# Substitutions in an antibody Fv against a SPOR domain

The target is a SPOR domain-containing protein from Rhodobacterales: PQTSSLDRPYIQIGIFSVEANANRTAQMMRDADLSPIVHEQSSSGRTFWRVVIGPAQTSAERNRMRETVRGLGFTDAYFVTN

The starting Fv, numbered sequentially along each chain, is: VH: DVQLQESGPSLVKPSQTLSLTCSVTGDSIIFNGSSWIRKFPGNRLEYMGYVDLTGDTSYNPSLKSRISITRDTSKNQYYLDLNSVTTEDTATYYCANVPLSYWGQGTLVTVSA VL: DIVLTQSPATLSVTPGNSVSLSCRASQSVGSELHWYQQKSHESPRLLIKYASTRESGIPSRFRGRGRGTRFRLSINSVETEDFGMYFCQQDSSDPETFGGGTKLEIK

Computed backbone of the complex, before any changes:
């Protein structure tokens, strides 16, 4: 039986303390035909913005996406659940 | 710099729950996730699972019925519980950041009657 | 699960000589293959990410290559601090898996 092949279908690009920087980064992702999401999050009284791309449907797609963002200079991007 | 350190009992009896703590210094865990990896005697490494910076988890299917990874952001700690252990769970247990760039020093847990 | 097979299991070398370590994947992992060093009584240390990119602070004598199912880690002019275990790891598919390791020891 098929379970989800991707427990971590998103790739986190960065965490930003300034919303404008997150939005600029998201625009770089859109310009590369990726699907960015900017999450505003508050945790332990701190507000930050996470830029992720996804969700990927397959491991091959997820790997291609990570390769693309690595080519844009985001070499520390990693897989996240959301 | 971020540092991770594992702590917990070094000896656990079969059928009990193995419980370990990963204490993080140098950064808040609200900004990153963490993975647990273990090394068996004979140098085989096994990825156990992951807790995301949002608190959501992903587990190795081989352990899914027995593993729980949690965190407490106020204490800046991650926790590993592995239920119903056997002698085959004897290993050195590591916590690591994501991606696996920084690893704790590891803690040997022996499961023995 | 993707099985990573490392060979040889043990590699004996005189310092100053060069070595090459092999990692083969049971199915393609693209370039999502990473190399770690673990010395006695130490935690693993990331050496090479994405098959060929050295992690910051890693000496240039460590070089990785490969794509798909076949990967190699080369160490040119082995130094005494290089002895220890070397593991490959893939995160192309869930769950992440590690190879069985190659022990690099003094000849």
């Amino acid at each position: 039986p098929q379970t989800s092949s991707l427990d971590r279908p998103y790739i986190q690009i960065g965490i930003f303390s300034v919303e404008a920087n997150a939005n600029r980064t998201a625009q770089m992702m859109r310009d590369a035909d990726l699907s960015p999401i900017v999450h505003e999050q508050s945790s332990s009284g701190r507000t930050f913005w996470r830029v992720v791309i996804g969700p990927a449907q397959t491991s091959a797609e997820r790997n291609r996406m990570r390769e693309t963002v690595r080519g844009l200079g985001f070499t520390d991007a990693y897989f996240v659940t959301n | 710099d971020v540092q991770l350190q594992e702590s917990g009992p070094s000896l656990v009896k079969p059928s009990q729950t193995l419980s370990l703590t990963c204490s993080v210094t140098g950064d808040s865990i609200i900004f990153n996730g963490s993975s647990w990896i273990r090394k068996f005697p004979g140098n085989r490494l096994e990825y156990m699972g992951y807790v995301d910076l949002t608190g959501d988890t992903s587990y190795n299917p081989s352990l899914k019925s027995r593993i729980s990874i949690t965190r407490d952001t106020s204490k800046n700690q991650y926790y590993l519980d592995l239920n119903s252990v056997t002698t085959e769970d004897t290993a050195t247990y590591y916590c690591a950041n994501v991606p696996l760039s920084y690893w704790g020093q590891g803690t040997l847990v022996t499961v023995s009657a | 699960d993707i099985v990573l097979t490392q060979s040889p299991a043990t590699l004996s070398v005189t310092p100053g000589n060069s070595v090459s370590l092999s990692c083969r994947a049971s199915q393609s992992v693209g370039s999502e293959l990473h190399w770690y060093q673990q010395k006695s009584h130490e935690s693993p240390r990331l050496l090479i990410k994405y098959a060929s990119t050295r992690e910051s602070g890693i000496p240039s004598r460590f070089r990785g290559r490969g794509r798909g199912t076949r990967f190699r880690l080369s160490i040119n002019s082995v130094e005494t601090e290089d002895f220890g275990m070397y593991f490959c790891q893939q995160d192309s598919s869930d769950p992440e898996t590690f190879g069985g390791g190659t022990k690099l020891e003094i000849k």

All structures and binding outcomes here are computed predictions, with no experimental affinity measurements behind them.

## Round 1: heavy-chain D56N

Predicted affinity decreases with D56N. In CDR-H2, the aspartate rests against target T81 and hydrogen-bonds to target N82. Asparagine keeps the T81 contact but loses the bond, suggesting that a carboxylate suits the end of the target chain better than a similarly sized amide. The starting design remains the incumbent.

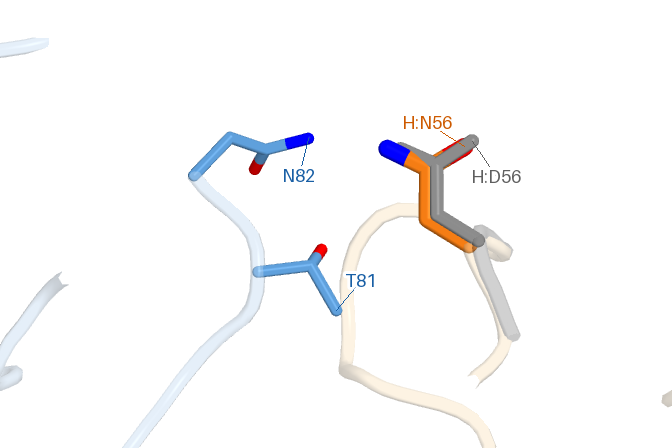
Heavy-chain D56N beside target T81 and N82, with the old side chain gray, the new one orange and target residues blue. Dashes in these pictures mark polar contacts in a single prediction; the text goes by what most predictions agree on, which may be fewer bonds.

## Round 2: heavy-chain D52E + light-chain D91E

Lengthening both acids is predicted to weaken binding. Heavy-chain E52 preserves the contacts with target V80 and T81, and light-chain E91 preserves the salt bridge to target R66. Nearby contacts shift, with heavy-chain I30 leaving target S43, but no clear cause emerges. The pair is discarded.

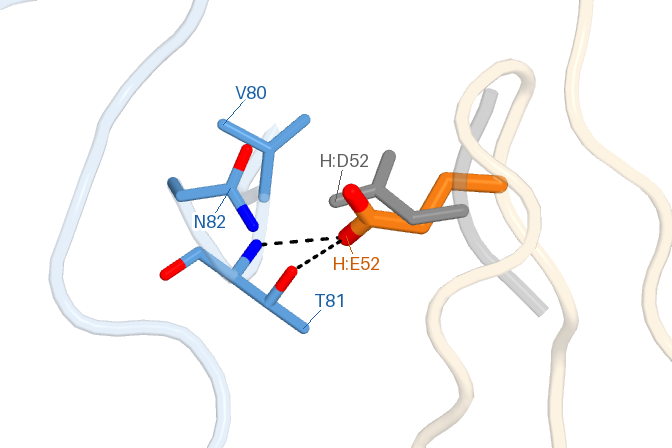
Heavy-chain D52E with target V80, T81 and N82.

## Round 3: light-chain S31G + D94N + E96S

This combination is predicted to impair binding severely, and no reliable bound structure emerges. In the incumbent, S31 only grazes target R70, whereas CDR-L3 residues D94 and E96 form salt bridges to target R8, with D94 also reaching target R62. Removing their charges is the likeliest explanation.

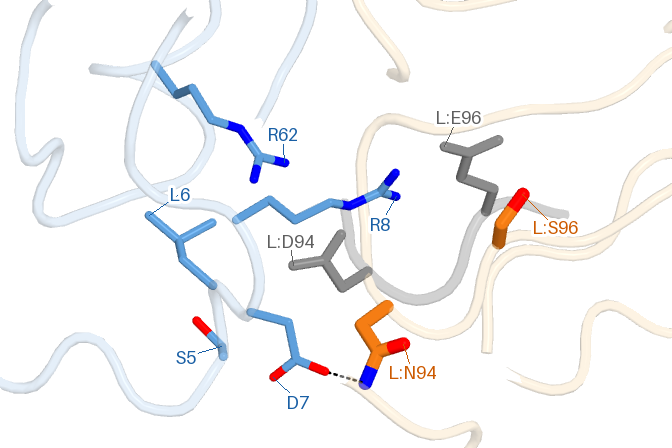
Light-chain D94N and E96S with target D7, R8 and R62.

## Round 4: heavy-chain D52L + Y59L + light-chain D94N

Predicted affinity falls sharply, leaving the binding geometry uncertain. Heavy-chain Y59 hardly meets the target, but leucine at heavy-chain 52 cannot reproduce the aspartate's side-chain hydrogen bonding to target T81. Light-chain 94 again loses its charge beside target R8 and R62. Either loss could matter, and the incumbent stays.

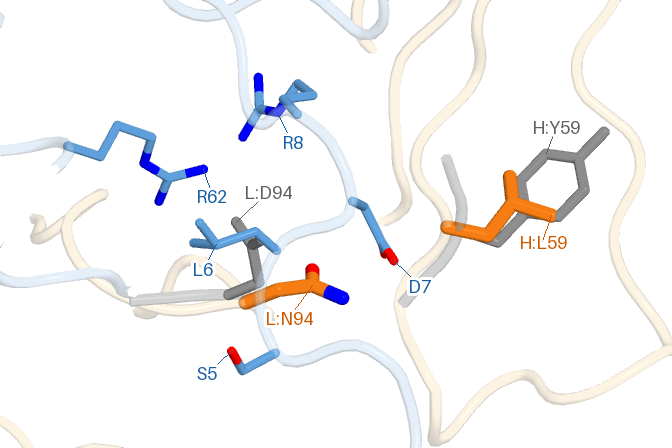
Light-chain D94N and heavy-chain Y59L, overlaid on the incumbent's pose, with target D7, R8 and R62.

## Round 5: heavy-chain S58N + light-chain D91N

The two asparagines are predicted to be very harmful, and the complex cannot be modelled with confidence. Heavy-chain S58 hydrogen-bonds to target D7 in the incumbent, while light-chain D91 pairs with target R66. An amide cannot sustain that salt bridge, although the heavy-chain substitution may share responsibility.

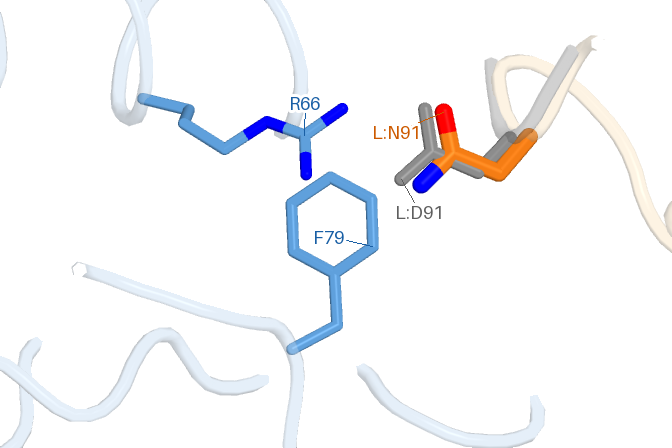
Light-chain D91N, overlaid on the incumbent's pose, with target R66 and F79.

## Round 6: heavy-chain P99L

P99L is predicted to strengthen binding. The CDR-H3 proline only brushes target D76 and Y78, whereas leucine packs against both. Its longer nonpolar side chain probably fills space beside the aromatic ring. Heavy-chain Y50 also gains a hydrogen bond to the backbone of target F79, though heavy-chain N32 loses its bond to target Y78. This variant becomes the incumbent.

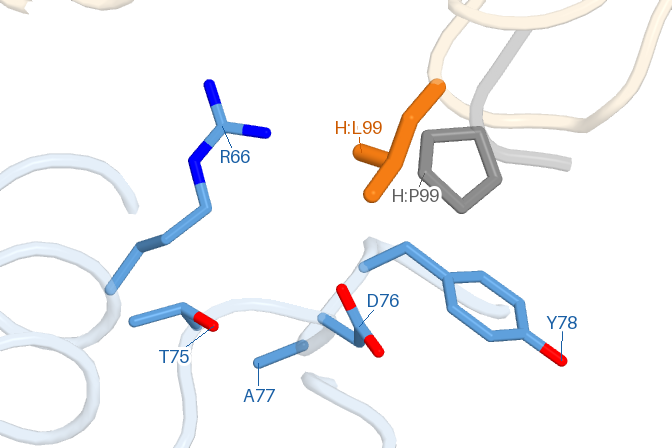
Heavy-chain P99L with target D76, A77 and Y78.

## Round 7: heavy-chain T54D + S58Y

Predicted affinity increases with this CDR-H2 pair. T54 makes only glancing contact with target R50 and N82, but aspartate forms a salt bridge to R50. At position 58, serine lies against target R8, while the broader tyrosine covers both D7 and R8. Charge pairing and added packing may each contribute, and both substitutions are carried forward.

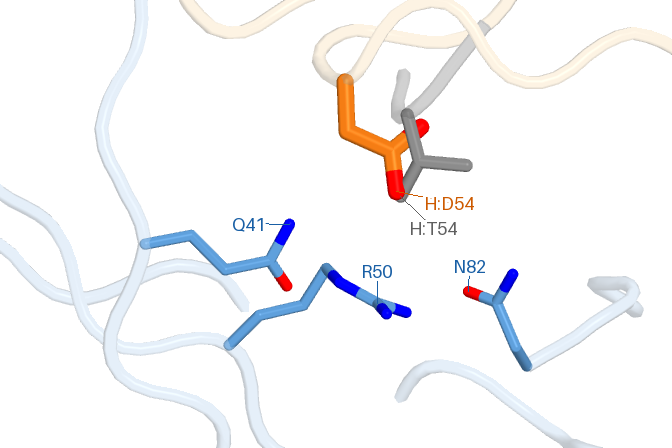
Heavy-chain T54D with target Q41, R50 and N82.

## Round 8: heavy-chain F31Y + L53D + light-chain E96P

Together these substitutions are predicted to weaken binding greatly, with no dependable placement of the Fv. Heavy-chain F31 lies against target R46 and F48, and heavy-chain L53 against target I15 and F48. Aspartate at 53 would put a charge on that greasy patch, while light-chain P96 would forfeit the salt bridge to target R8. Both are plausible causes, and the incumbent stands.

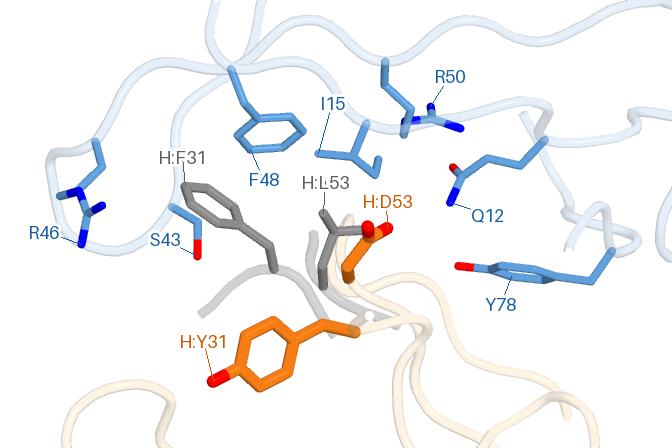
Heavy-chain L53D and F31Y, overlaid on the incumbent's pose, with target I15, R46, F48 and R50.

## Round 9: heavy-chain F31V + Y50D + T57V

This trio is predicted to be harmful. Valine at 31 loses the ring's contacts with target R46 and F48, presumably because it is too short. D50 gains a salt bridge to target R8 but gives up tyrosine's packing and its bond to the target F79 backbone. Position 57 remains peripheral. The new charge pair apparently cannot offset the losses, and the trio is dropped.

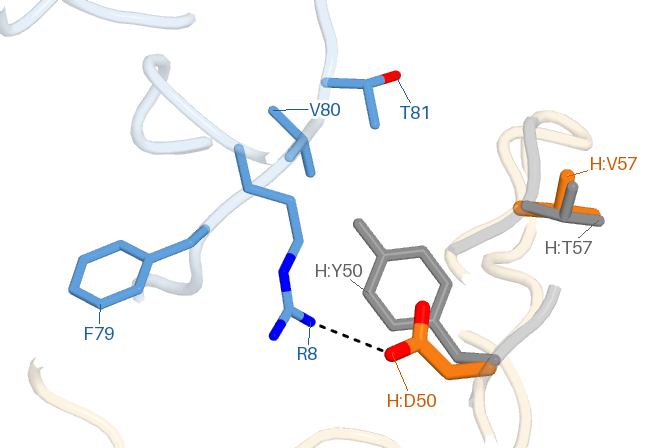
Heavy-chain Y50D and T57V with target R8, F79, V80 and T81.

## Round 10: heavy-chain D52E + light-chain E32F

Predicted affinity decreases. Heavy-chain E52 keeps the aspartate's current contacts with target Y78 and adds a hydrogen bond to target Q12. In CDR-L1, F32 spreads over target N63, R66 and E67 but sacrifices the salt bridge to R66. That trade may be unfavorable, although D52E also appears in the weaker variant of round 2. Neither substitution is retained.

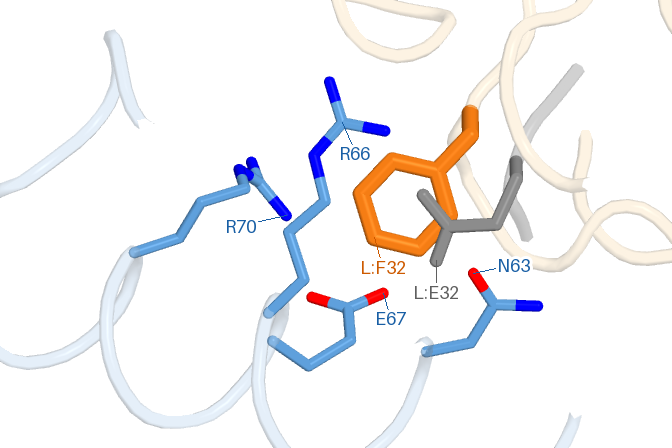
Light-chain E32F with target N63, R66, E67 and R70.

## Round 11: heavy-chain Y58N

On its own, Y58N is predicted to impair binding markedly. Asparagine hydrogen-bonds to target D7 and still touches R8, but the ring's packing on D7 disappears. Heavy-chain D52 also loses its hold on target Y78. Broad coverage of this target loop therefore seems more valuable than the new hydrogen bond, and tyrosine stays.

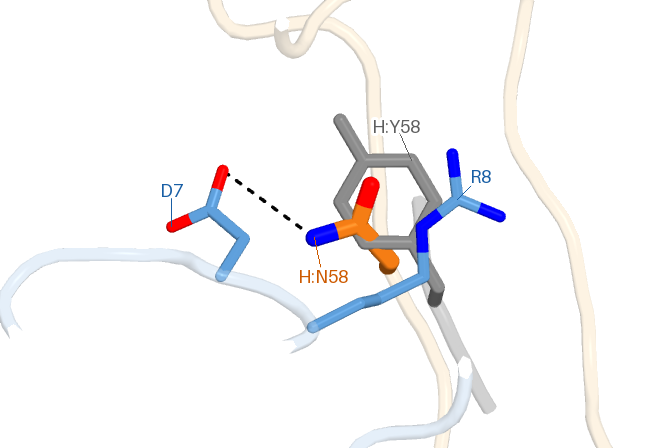
Heavy-chain Y58N with target D7 and R8.

## Round 12: heavy-chain F31Y + L53V + light-chain G30S

These substitutions are predicted to improve binding. The heavy-chain 31 ring exchanges target R46 for I15 while staying on F48. Heavy-chain V53 keeps target I15 and F48 and adds R50, so both residues cover the nonpolar patch. Light-chain S30 hydrogen-bonds to target N63, where glycine makes no lasting contact.

The credit cannot be divided, but F31Y is evidently tolerable here, which points toward its partners in round 8. This variant is the new incumbent.

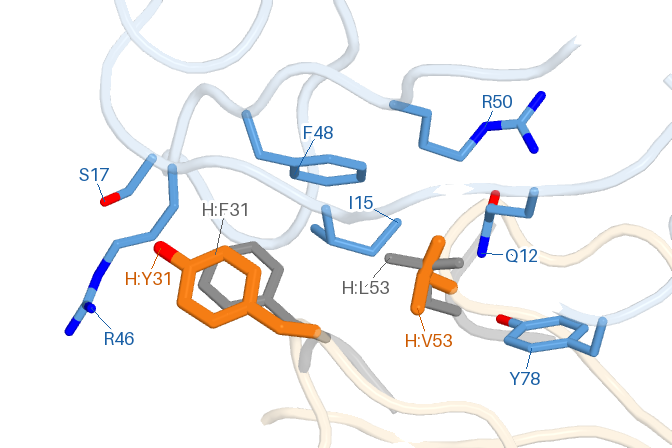
Heavy-chain L53V and F31Y with target I15, R46, F48 and R50.

## Round 13: heavy-chain I30Y + light-chain Y50D + D94A

Predicted affinity drops steeply, and no convincing complex forms in the model. The substitutions enlarge heavy-chain I30 beside target R46, remove the light-chain Y50 ring from target R66 and R70, and abolish the salt bridges from light-chain D94 to target R8 and R62. The last change echoes rounds 3 and 4, making it a suspect without isolating it. The incumbent is unchanged.

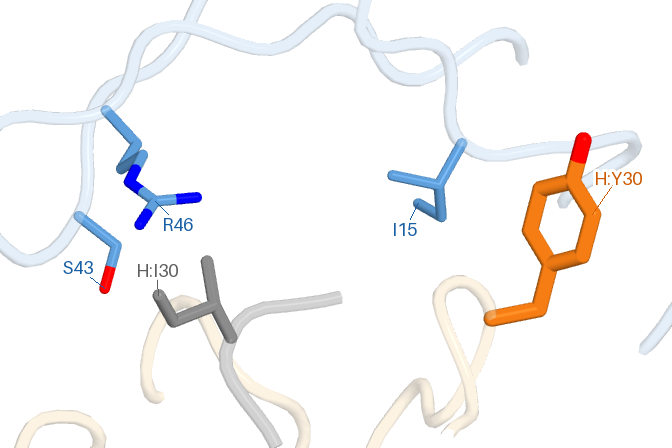
Heavy-chain I30Y, overlaid on the incumbent's pose, with target I15, S43 and R46.

## Round 14: light-chain S30T + Y50L

The pair is predicted to be strongly harmful. T30 touches target N63 but lacks serine's hydrogen bond. In CDR-L2, leucine retains target R70 while losing R66, whereas tyrosine spans both. A flat ring probably suits these neighboring helix arginines better, though the lost bond may also count. Both substitutions are rejected.

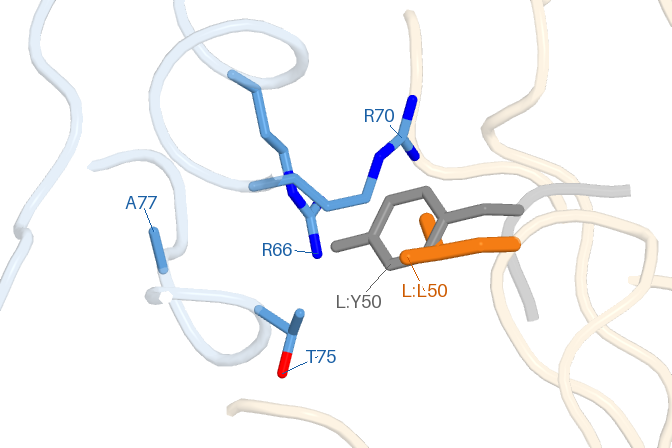
Light-chain Y50L with target R66, R70, T75 and A77.

## Round 15: heavy-chain Y50K + light-chain E32M

These changes are predicted to weaken binding substantially. Heavy-chain K50 places a positive charge near target R8 and loses the bond to the target F79 backbone. Light-chain M32 packs against target N63 and R66 but cannot form glutamate's salt bridge. New light-chain hydrogen bonds elsewhere apparently fail to compensate, so the incumbent remains.

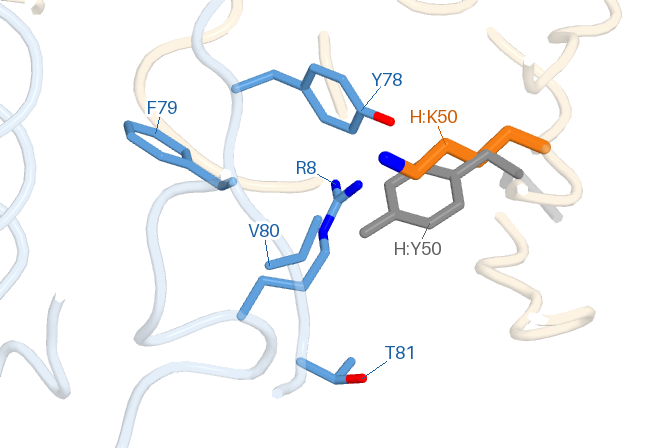
Heavy-chain Y50K with target R8, Y78, F79 and T81.

## Round 16: light-chain S30R + E96R

Introducing these arginines is predicted to impair binding severely, leaving no trustworthy bound arrangement. R30 replaces the small serine bonded to target N63 with a bulky cation. R96 reverses the charge facing target R8, probably turning attraction into repulsion. Neither is kept.

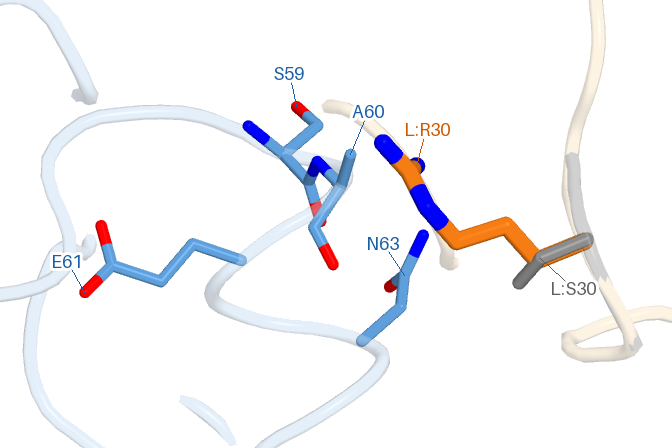
Light-chain S30R, overlaid on the incumbent's pose, with target S59, A60, E61 and N63.

## Round 17: heavy-chain V53L + Y58S + light-chain E96Y

Predicted affinity decreases greatly. Heavy-chain L53 retains target R50 but leaves I15 and F48. Heavy-chain S58 trades packing on target D7 and R8 for a hydrogen bond to D7, resembling round 11. Light-chain Y96 touches target R8 without a salt bridge. Since leucine serves at 53 in earlier incumbents, the other losses seem likelier causes. The incumbent holds.

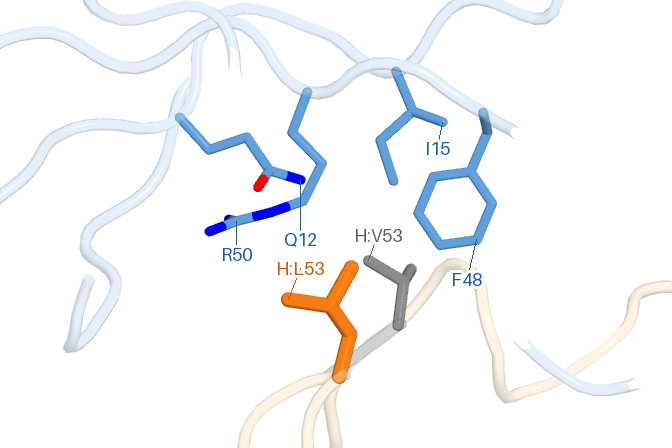
Heavy-chain V53L with target Q12, I15, F48 and R50.

## The resulting design

The best design is the round 12 variant, carrying heavy-chain F31Y + L53V + T54D + S58Y + P99L and light-chain G30S. Its interface is confidently modelled, and its predicted binding is far stronger than that of the starting Fv.

Its sequence is: VH: DVQLQESGPSLVKPSQTLSLTCSVTGDSIIYNGSSWIRKFPGNRLEYMGYVDVDGDTYYNPSLKSRISITRDTSKNQYYLDLNSVTTEDTATYYCANVLLSYWGQGTLVTVSA VL: DIVLTQSPATLSVTPGNSVSLSCRASQSVSSELHWYQQKSHESPRLLIKYASTRESGIPSRFRGRGRGTRFRLSINSVETEDFGMYFCQQDSSDPETFGGGTKLEIK

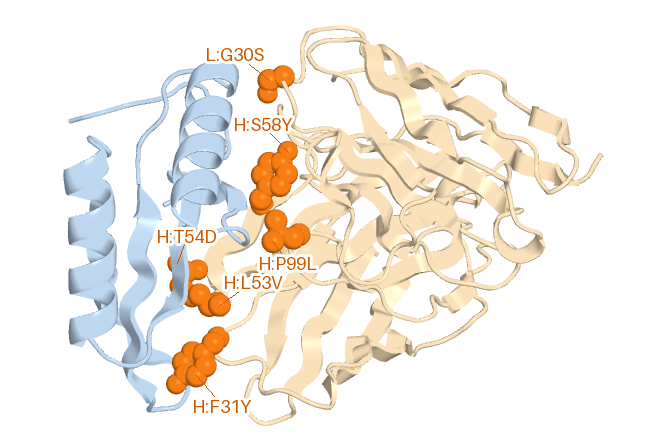
The final complex, with the target pale blue, the Fv pale orange and side chains that differ from the start as orange spheres.

## What this target wants from a binder

The predictions favor acidic side chains opposite the target's arginines: light-chain D94 and E96 at R8, D94 also at R62, light-chain E32 and D91 at R66, and heavy-chain D54 at R50. Heavy-chain D56 is preferred to asparagine beside target N82, and heavy-chain D52 hydrogen-bonds to target Y78.

They also favor close packing around these charges. Tyrosine suits heavy-chain 58 over target D7 and R8, heavy-chain 50 between target R8 and F79, and light-chain 50 across target R66 and R70. An aromatic ring at heavy-chain 31 and a nonpolar residue at heavy-chain 53 cover target I15 and F48. Leucine suits heavy-chain 99 beside target Y78, and serine at light-chain 30 offers a small polar partner for target N63.

The evidence is clearest at heavy-chain 56, 58 and 99, each tested alone; the other preferences are inferred from combinations. The predictions argue against neutralizing or lengthening the interface acids, placing positive charge near target R8, putting an acid on the I15 and F48 patch, and giving up a well-packed ring for an isolated hydrogen bond or salt bridge.